Q: The target is a class-III aminotransferase family protein from Mycobacterium: MIEADGLIARAAEYGRYLRARLDELAAEFPGLVLDVRGRGLMCAFSLPTTTDRDELIRRLWQRRVIVLPSGSDSVRFRPALTVSRAEIDEAAEAVRHAVEDLA

The starting design is an 83-residue minibinder: QRRIFLFQFADKEEAKEYLEELLENEETASNVEFMAMYFAIIKYLFPGMYEEISDLIDEFIEKAGLTKEELEEIVEEVIEELQ

Predicted complex (target, then binder):
């Protein structure tokens, strides 16, 4: 019970952290990182085209980060409740590098 | 060493529903290499479920104009990369 409550609170905190990192990317790349959205640890954003989205995922794969596609032009983040802050930082940096390569 | 999976499925049924969603999106499903990658990830993470989704795999193969052997070749290549 207490451990479960701690994980839920931590997930909410880390979800806000993940969202903030994606918002920073949208500010840095406003033509590529579109429509950042999220609830808890579940976050998403869109790219301008399906081709851009697929290429982003492939580049993330090359950097050992695996995400889910969503719809025709979005990527979705649904990490486990136990995700670490270090893993979020690594993922955000991988996304940043992948988006830079698209630009 | 390691891959960071920014997703988790609660169970096999959720993973199957996700694949069905991908296949219904024509733009996404038309990217053959991309779809084969997610079939491979499912086979790698949930090997028992891979056998249970044969109908979805057959649907993909038919739409993509692949043979089952061609898909299996791509899937095995991706699995080797995951290891």
């Amino acid at each position: 019970m207490i451990e479960a409550d701690g994980l839920i609170a931590r997930a909410a905190e880390y979800g806000r952290y993940l969202r903030a990192r994606l918002d920073e990317l949208a500010a840095e790349f406003p033509g590529l990182v579109l429509d950042v959205r999220g609830r808890g640890l579940m976050c998403a954003f869109s790219l301008p085209t399906t081709t851009d989205r697929d290429e982003l995922i492939r580049r993330l794969w090359q950097r050992r980060v695996i995400v889910l596609p969503s719809g025709s032009d979005s990527v979705r983040f649904r990490p486990a409740l136990t995700v670490s802050r270090a893993e979020i930082d690594e993922a955000a940096e991988a996304v940043r590098h992948a988006v830079e390569d698209l630009a | 060493q390691r891959r960071i999976f920014l997703f988790q499925f609660a169970d096999k049924e959720e993973a199957k529903e996700y694949l069905e969603e991908l296949l219904e999106n024509e733009e996404t499903a038309s990217n053959v290499e991309f779809m084969a990658m997610y079939f491979a990830i499912i086979k790698y993470l949930f090997p028992g479920m891979y056998e249970e989704i044969s109908d979805l795999i057959d649907e993909f193969i038919e739409k993509a104009g692949l043979t089952k052997e061609e898909l299996e070749e791509i899937v095995e290549e991706v699995i080797e990369e995951l290891q």

How does it sit?

A: All structures and outcomes here are computed, not measured. The binder's N-terminal segment forms backbone hydrogen bonds with target Arg64, Ile66 and Arg78, while its Leu6 rests among target Val65, Val67, Phe77 and Ala91. Its helices cover target Pro69, Ile57 and Trp61.

Q: Binder Arg2 only grazes target Arg64 and Glu87. Will the target be bound less tightly after Arg2Ala?

A: Yes, far less tightly, the prediction says. No reliable pose emerges, and such faint original contacts don't explain why.

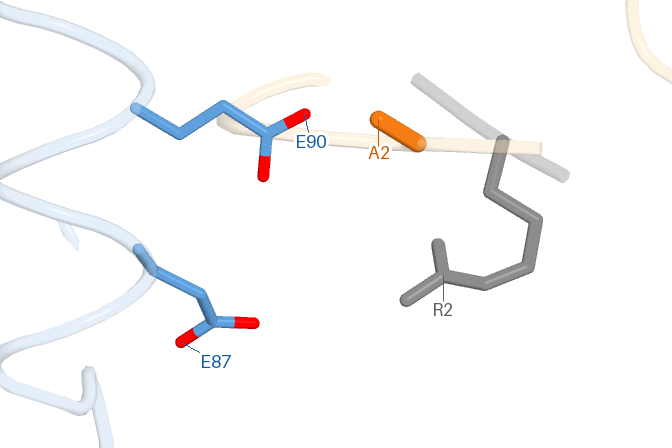
Arg2Ala near target Glu87 and Glu90, with the old side chain gray, the new one orange and target residues blue. Throughout, dashed lines are the polar contacts of just the one model drawn; the text counts only contacts that most of the models share.

Q: Besides that arginine, binder Phe9 lies against target Leu68, and binder Glu27 hydrogen-bonds to target Thr50. Do Arg2Met, Phe9Trp and Glu27Asp together make a better or worse binder?

A: A much worse one is predicted, again without a dependable pose. Both failures remove Arg2, but the other changes could contribute here.

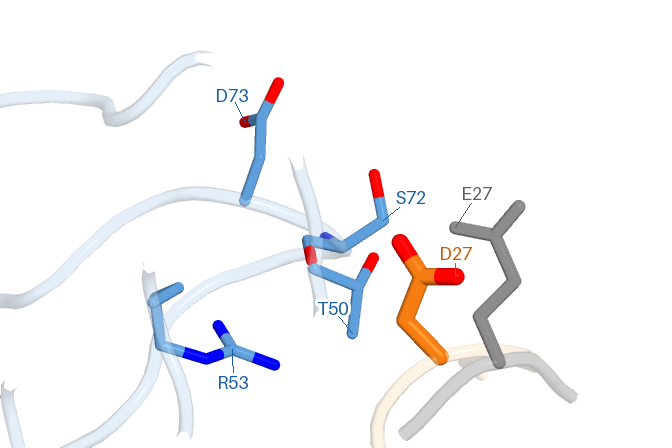
Glu27Asp, laid onto the earlier pose, with target Thr50, Arg53, Ser72 and Asp73.

Q: Binder Phe5 leans on target Ile66. Does Phe5Met make the binder stickier?

A: No, it is modelled as less sticky. Methionine still reaches Ile66, but a flexible chain may cover it less well than a rigid ring.

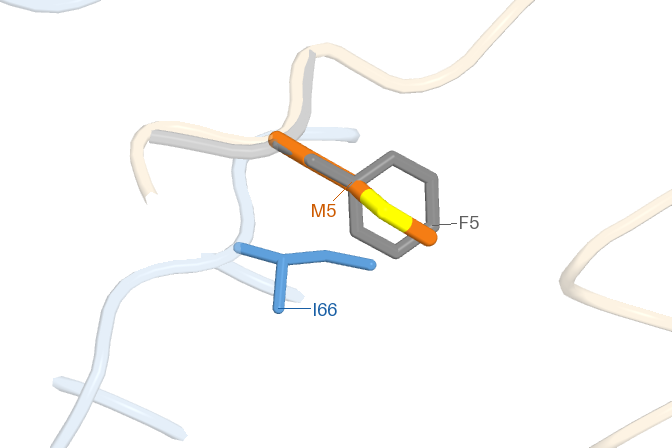
Phe5Met beside target Ile66.

Q: Binder Val78 touches target Trp61. True or false: Val78Lys weakens binding.

A: False, predicted binding strengthens, and this becomes the current lead. Lysine keeps the contact, binder Glu81 now packs there too, and binder Ile41 reaches target Ile66. A long chain with a positive tip plausibly suits the tryptophan ring.

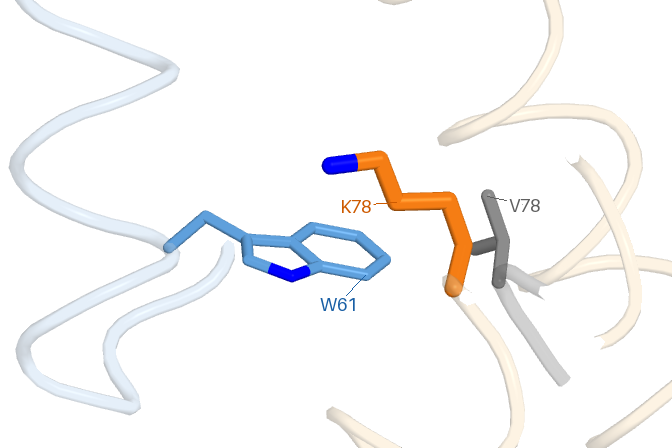
Val78Lys beside target Trp61.

Q: Binder Phe7 sits against target Ile66, Val67 and Leu68. Does Phe7Tyr loosen the hold?

A: Yes, greatly, in the prediction. No trustworthy pose remains to show what the hydroxyl does.

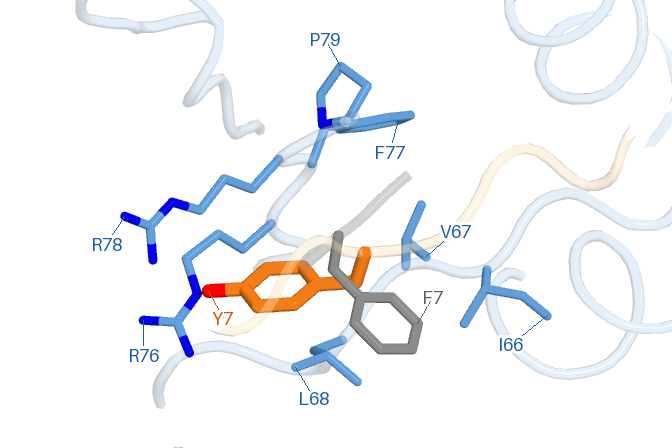
Phe7Tyr with target Ile66 to Leu68 and Arg76 to Pro79.

Q: Binder Arg3 lies against target Arg64, bringing like charges close. Is Arg3Pro plus Phe7Tyr better or worse than the current lead?

A: Worse, as computed. Proline touches Arg64, and tyrosine meets target Leu68, Arg76, Phe77 and Arg78, but binder Tyr38 loses its hydrogen bond to target Val67. The setback is smaller than with tyrosine alone, so proline may soften it.

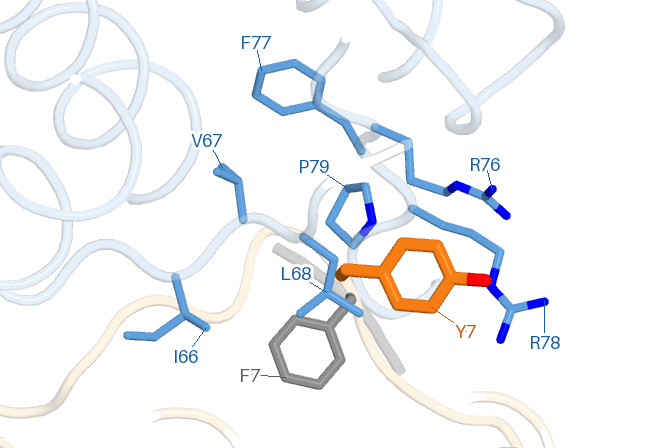
Phe7Tyr with target Ile66 to Leu68 and Arg76 to Pro79.

Q: Binder Gln8 bonds through its backbone to target Arg78 and touches target Ala80. Is Gln8Ile stickier?

A: No, it is expected to be less sticky. Isoleucine keeps one backbone link and settles on target Ile66, Val67 and Leu68, while binder Phe7 leaves the first two. It seems to displace a neighbour more than add coverage.

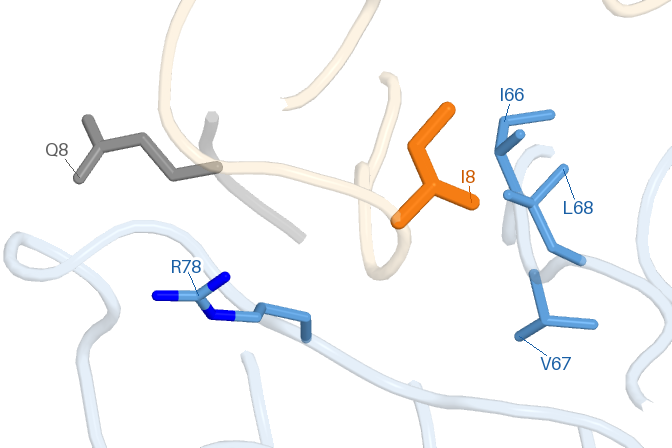
Gln8Ile with target Ile66, Val67, Leu68 and Arg78, the old binder laid onto the new pose.

Q: Binder Phe34 covers target Asp54, Ile57 and Pro69, and binder Ile41 touches target Trp61 and Ile66. True or false: Gln8Ile with Phe34Ile and Ile41Ala weakens binding.

A: False; predicted binding barely shifts, and the current lead stays. Ile8 takes the same patch but loses its link to target Arg78, while the smaller Ile34 and Ala41 give up Pro69 and Ile66 respectively. Together they apparently offset Gln8Ile, perhaps by letting the N-terminal segment resettle.

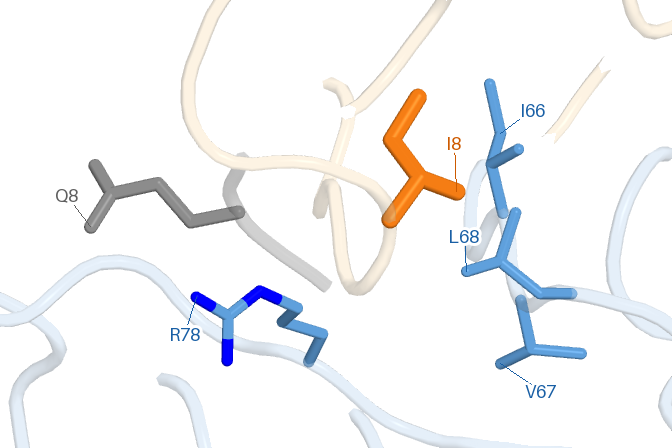
Gln8Ile with target Ile66, Val67, Leu68 and Arg78, the old binder laid onto the new pose.

Q: In the current lead, binder Thr28 just brushes target Arg53. Is binding less tight after Thr28Ile?

A: Yes, less tight by prediction. Isoleucine reaches target Pro69, but lacks the hydroxyl that may suit this partly polar spot.

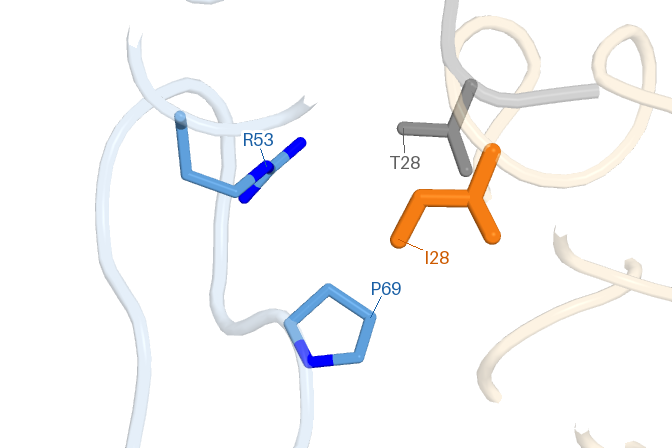
Thr28Ile with target Arg53 and Pro69.

Q: Binder Phe7 and Phe34 retain their original contacts, and binder Lys12 has no steady partner. Do Phe7Tyr, Lys12Glu and Phe34Ile make a better or worse binder?

A: A better one is predicted, and all three enter the current lead. Tyr7 meets target Leu68, Arg76, Phe77 and Arg78, Ile34 keeps target Asp54 and Ile57, and Glu12 stays clear. Binder Thr28 gains target Pro69 and a hydrogen bond to target Gly71. No single change earns the credit, but tyrosine's effect evidently depends on its company.

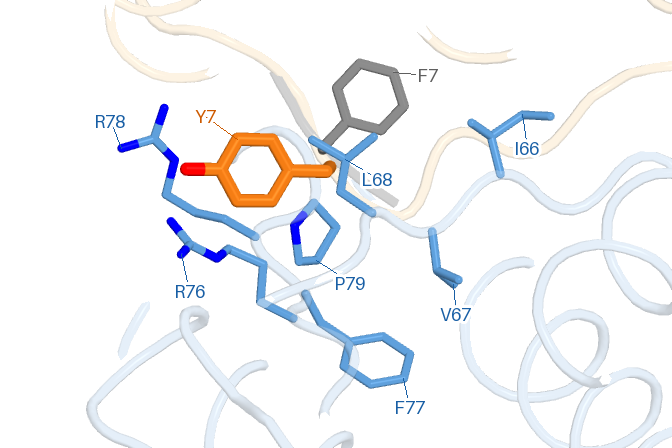
Phe7Tyr with target Ile66 to Leu68 and Arg76 to Pro79.

Q: Binder Gln83 hardly reaches target Arg64. Does Gln83His add stickiness?

A: No, modelled stickiness falls. Histidine is just as peripheral. Some distant contacts disappear and others form, leaving the cause unclear.

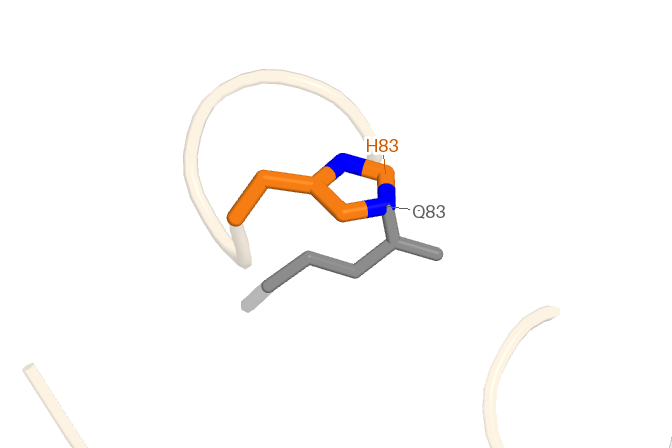
Gln83His, with no target residue close enough to draw.

Q: Binder Ala10 skims target Arg78, while binder Thr28 touches target Pro69 and hydrogen-bonds to target Arg53 and Gly71. True or false: Ala10Trp with Thr28Gln weakens binding.

A: True, predicted binding becomes far weaker. Tryptophan gains target Arg78 and Leu81, but glutamine keeps only Pro69. Losing both hydrogen bonds is a plausible cause, though the bulky tryptophan may share the blame.

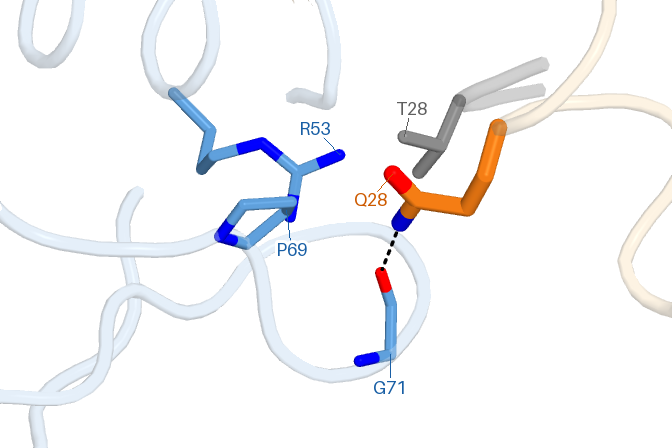
Thr28Gln with target Arg53, Pro69 and Gly71.

Q: Binder Leu6 nestles among target Val65, Val67, Phe77 and Ala91, with backbone bonds to target Ile66 and Arg78. Will Leu6Phe bind less tightly?

A: Yes, less tightly is the expectation. The backbone bonds survive, but the ring leaves both valines for target Pro79, Val83, Glu87 and Ile88. Neighbouring binder Tyr7 and Gln8 each lose a contact, suggesting that a ring anchored here unsettles the segment.

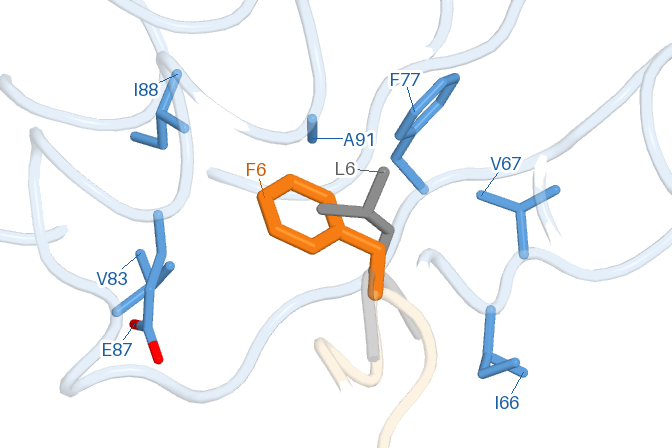
Leu6Phe with target Ile66, Val67, Phe77, Val83, Glu87, Ile88 and Ala91.

Q: Binder Arg3 still sits near the like charge of target Arg64. Is Arg3Pro alone better or worse?

A: Better, as predicted, so it joins the current lead. Proline packs against Arg64, and binder Asn25 gains a hydrogen bond to target Ser72. Relief of repulsion and a stiffer backbone are likely reasons.

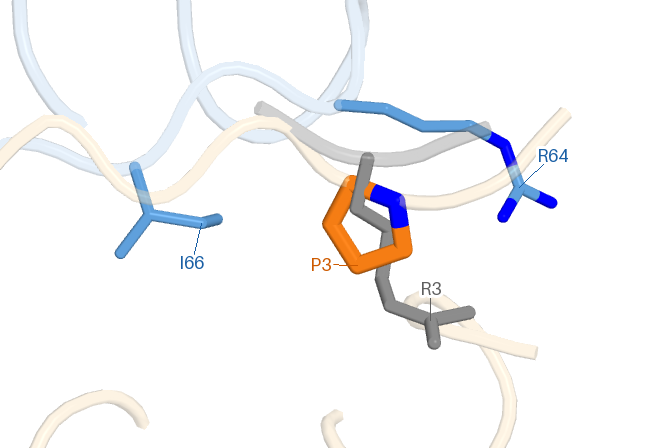
Arg3Pro with target Arg64 and Ile66.

Q: Binder Leu6 still occupies its hydrophobic pocket, and binder Glu81 packs and hydrogen-bonds with target Trp61. Are Leu6Arg and Glu81Gln together stickier?

A: Yes, stickier in the model, and both enter the current lead. Arg6 only grazes target Ile66, while binder Phe5 moves into the pocket, against target Val65, Phe77, Pro79 and Ala91. Gln81 stays on Trp61 and bonds through its backbone to target Arg64. The segment seems to shift so that arginine escapes burial, though neither change is isolated.

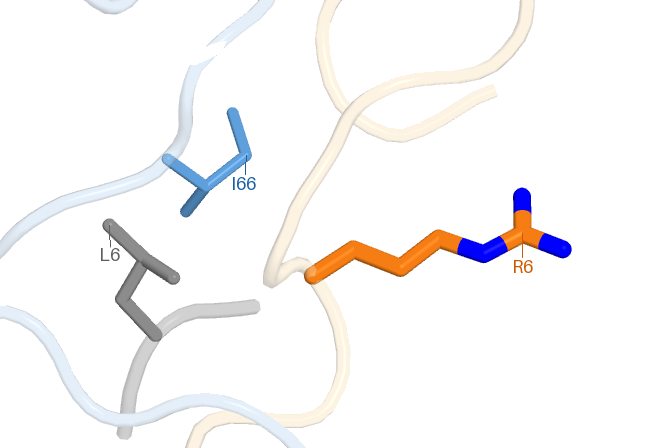
Leu6Arg beside target Ile66, the old binder laid onto the new pose.

Q: Binder Tyr7 now barely meets target Arg78, binder Glu14 forms a salt bridge with that arginine, and binder Gln83 has a backbone bond to target Arg64. True or false: Tyr7Lys, Glu14Lys and Gln83Lys together weaken binding.

A: True, computed binding is far weaker. Lys7 pairs with target Glu87, but the Arg78 bridge and Arg64 bond vanish. Added positive charge beside these arginines probably hurts, though the three changes can't be separated.

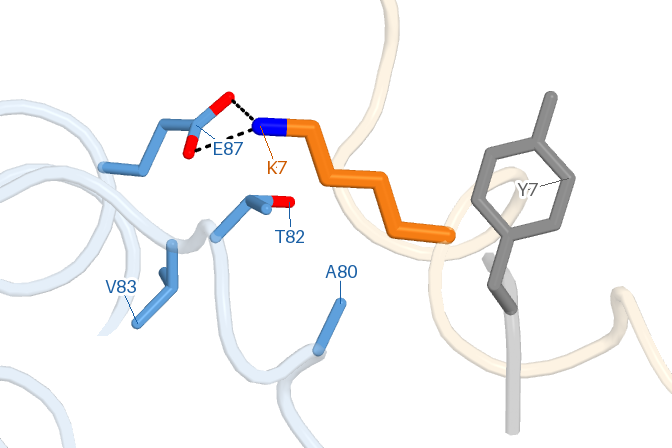
Tyr7Lys with target Ala80, Thr82, Val83 and Glu87.

Q: Which design is best overall?

A: The one carrying Arg3Pro, Leu6Arg, Phe7Tyr, Lys12Glu, Phe34Ile, Val78Lys and Glu81Gln, predicted to bind far better than the start and with a confident pose: QRPIFRYQFADEEEAKEYLEELLENEETASNVEIMAMYFAIIKYLFPGMYEEISDLIDEFIEKAGLTKEELEEIVEEKIEQLQ

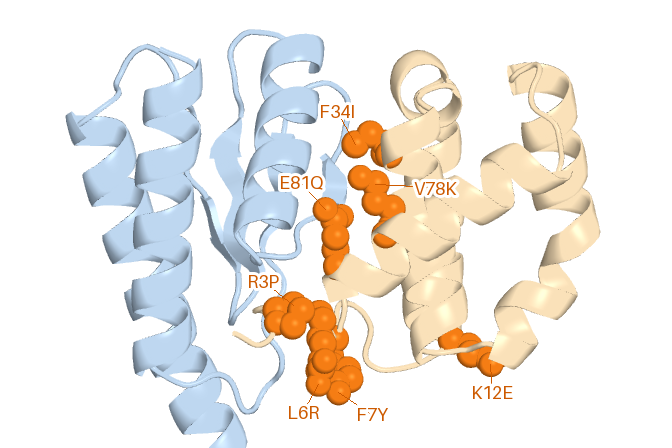
The final complex, target pale blue and binder pale orange, with side chains that differ from the start as orange spheres.

Q: What does this target want from a binder?

A: The predictions favor an extended segment whose backbone bonds to target Arg64, Ile66 and Arg78, with a hydrophobic anchor, here binder Phe5, in the pocket by target Val65, Phe77 and Ala91. They favor proline at binder position 3 and an acid at 14, facing target Arg78. Binder Phe9 and Tyr18 cover target Leu68, the small, polar Thr28 bonds to target Arg53, and Ile34 covers target Ile57. Around target Trp61, they favor nonpolar binder Met37, Ile41 and Leu82 alongside the long chains of Lys78 and Gln81.

They argue against replacing binder Arg2 or Thr28, putting phenylalanine at position 6, or adding positive charge beside target Arg64 and Arg78. Changes in the N-terminal segment are best judged in combination, since their predicted effects depend on the rest of the binder.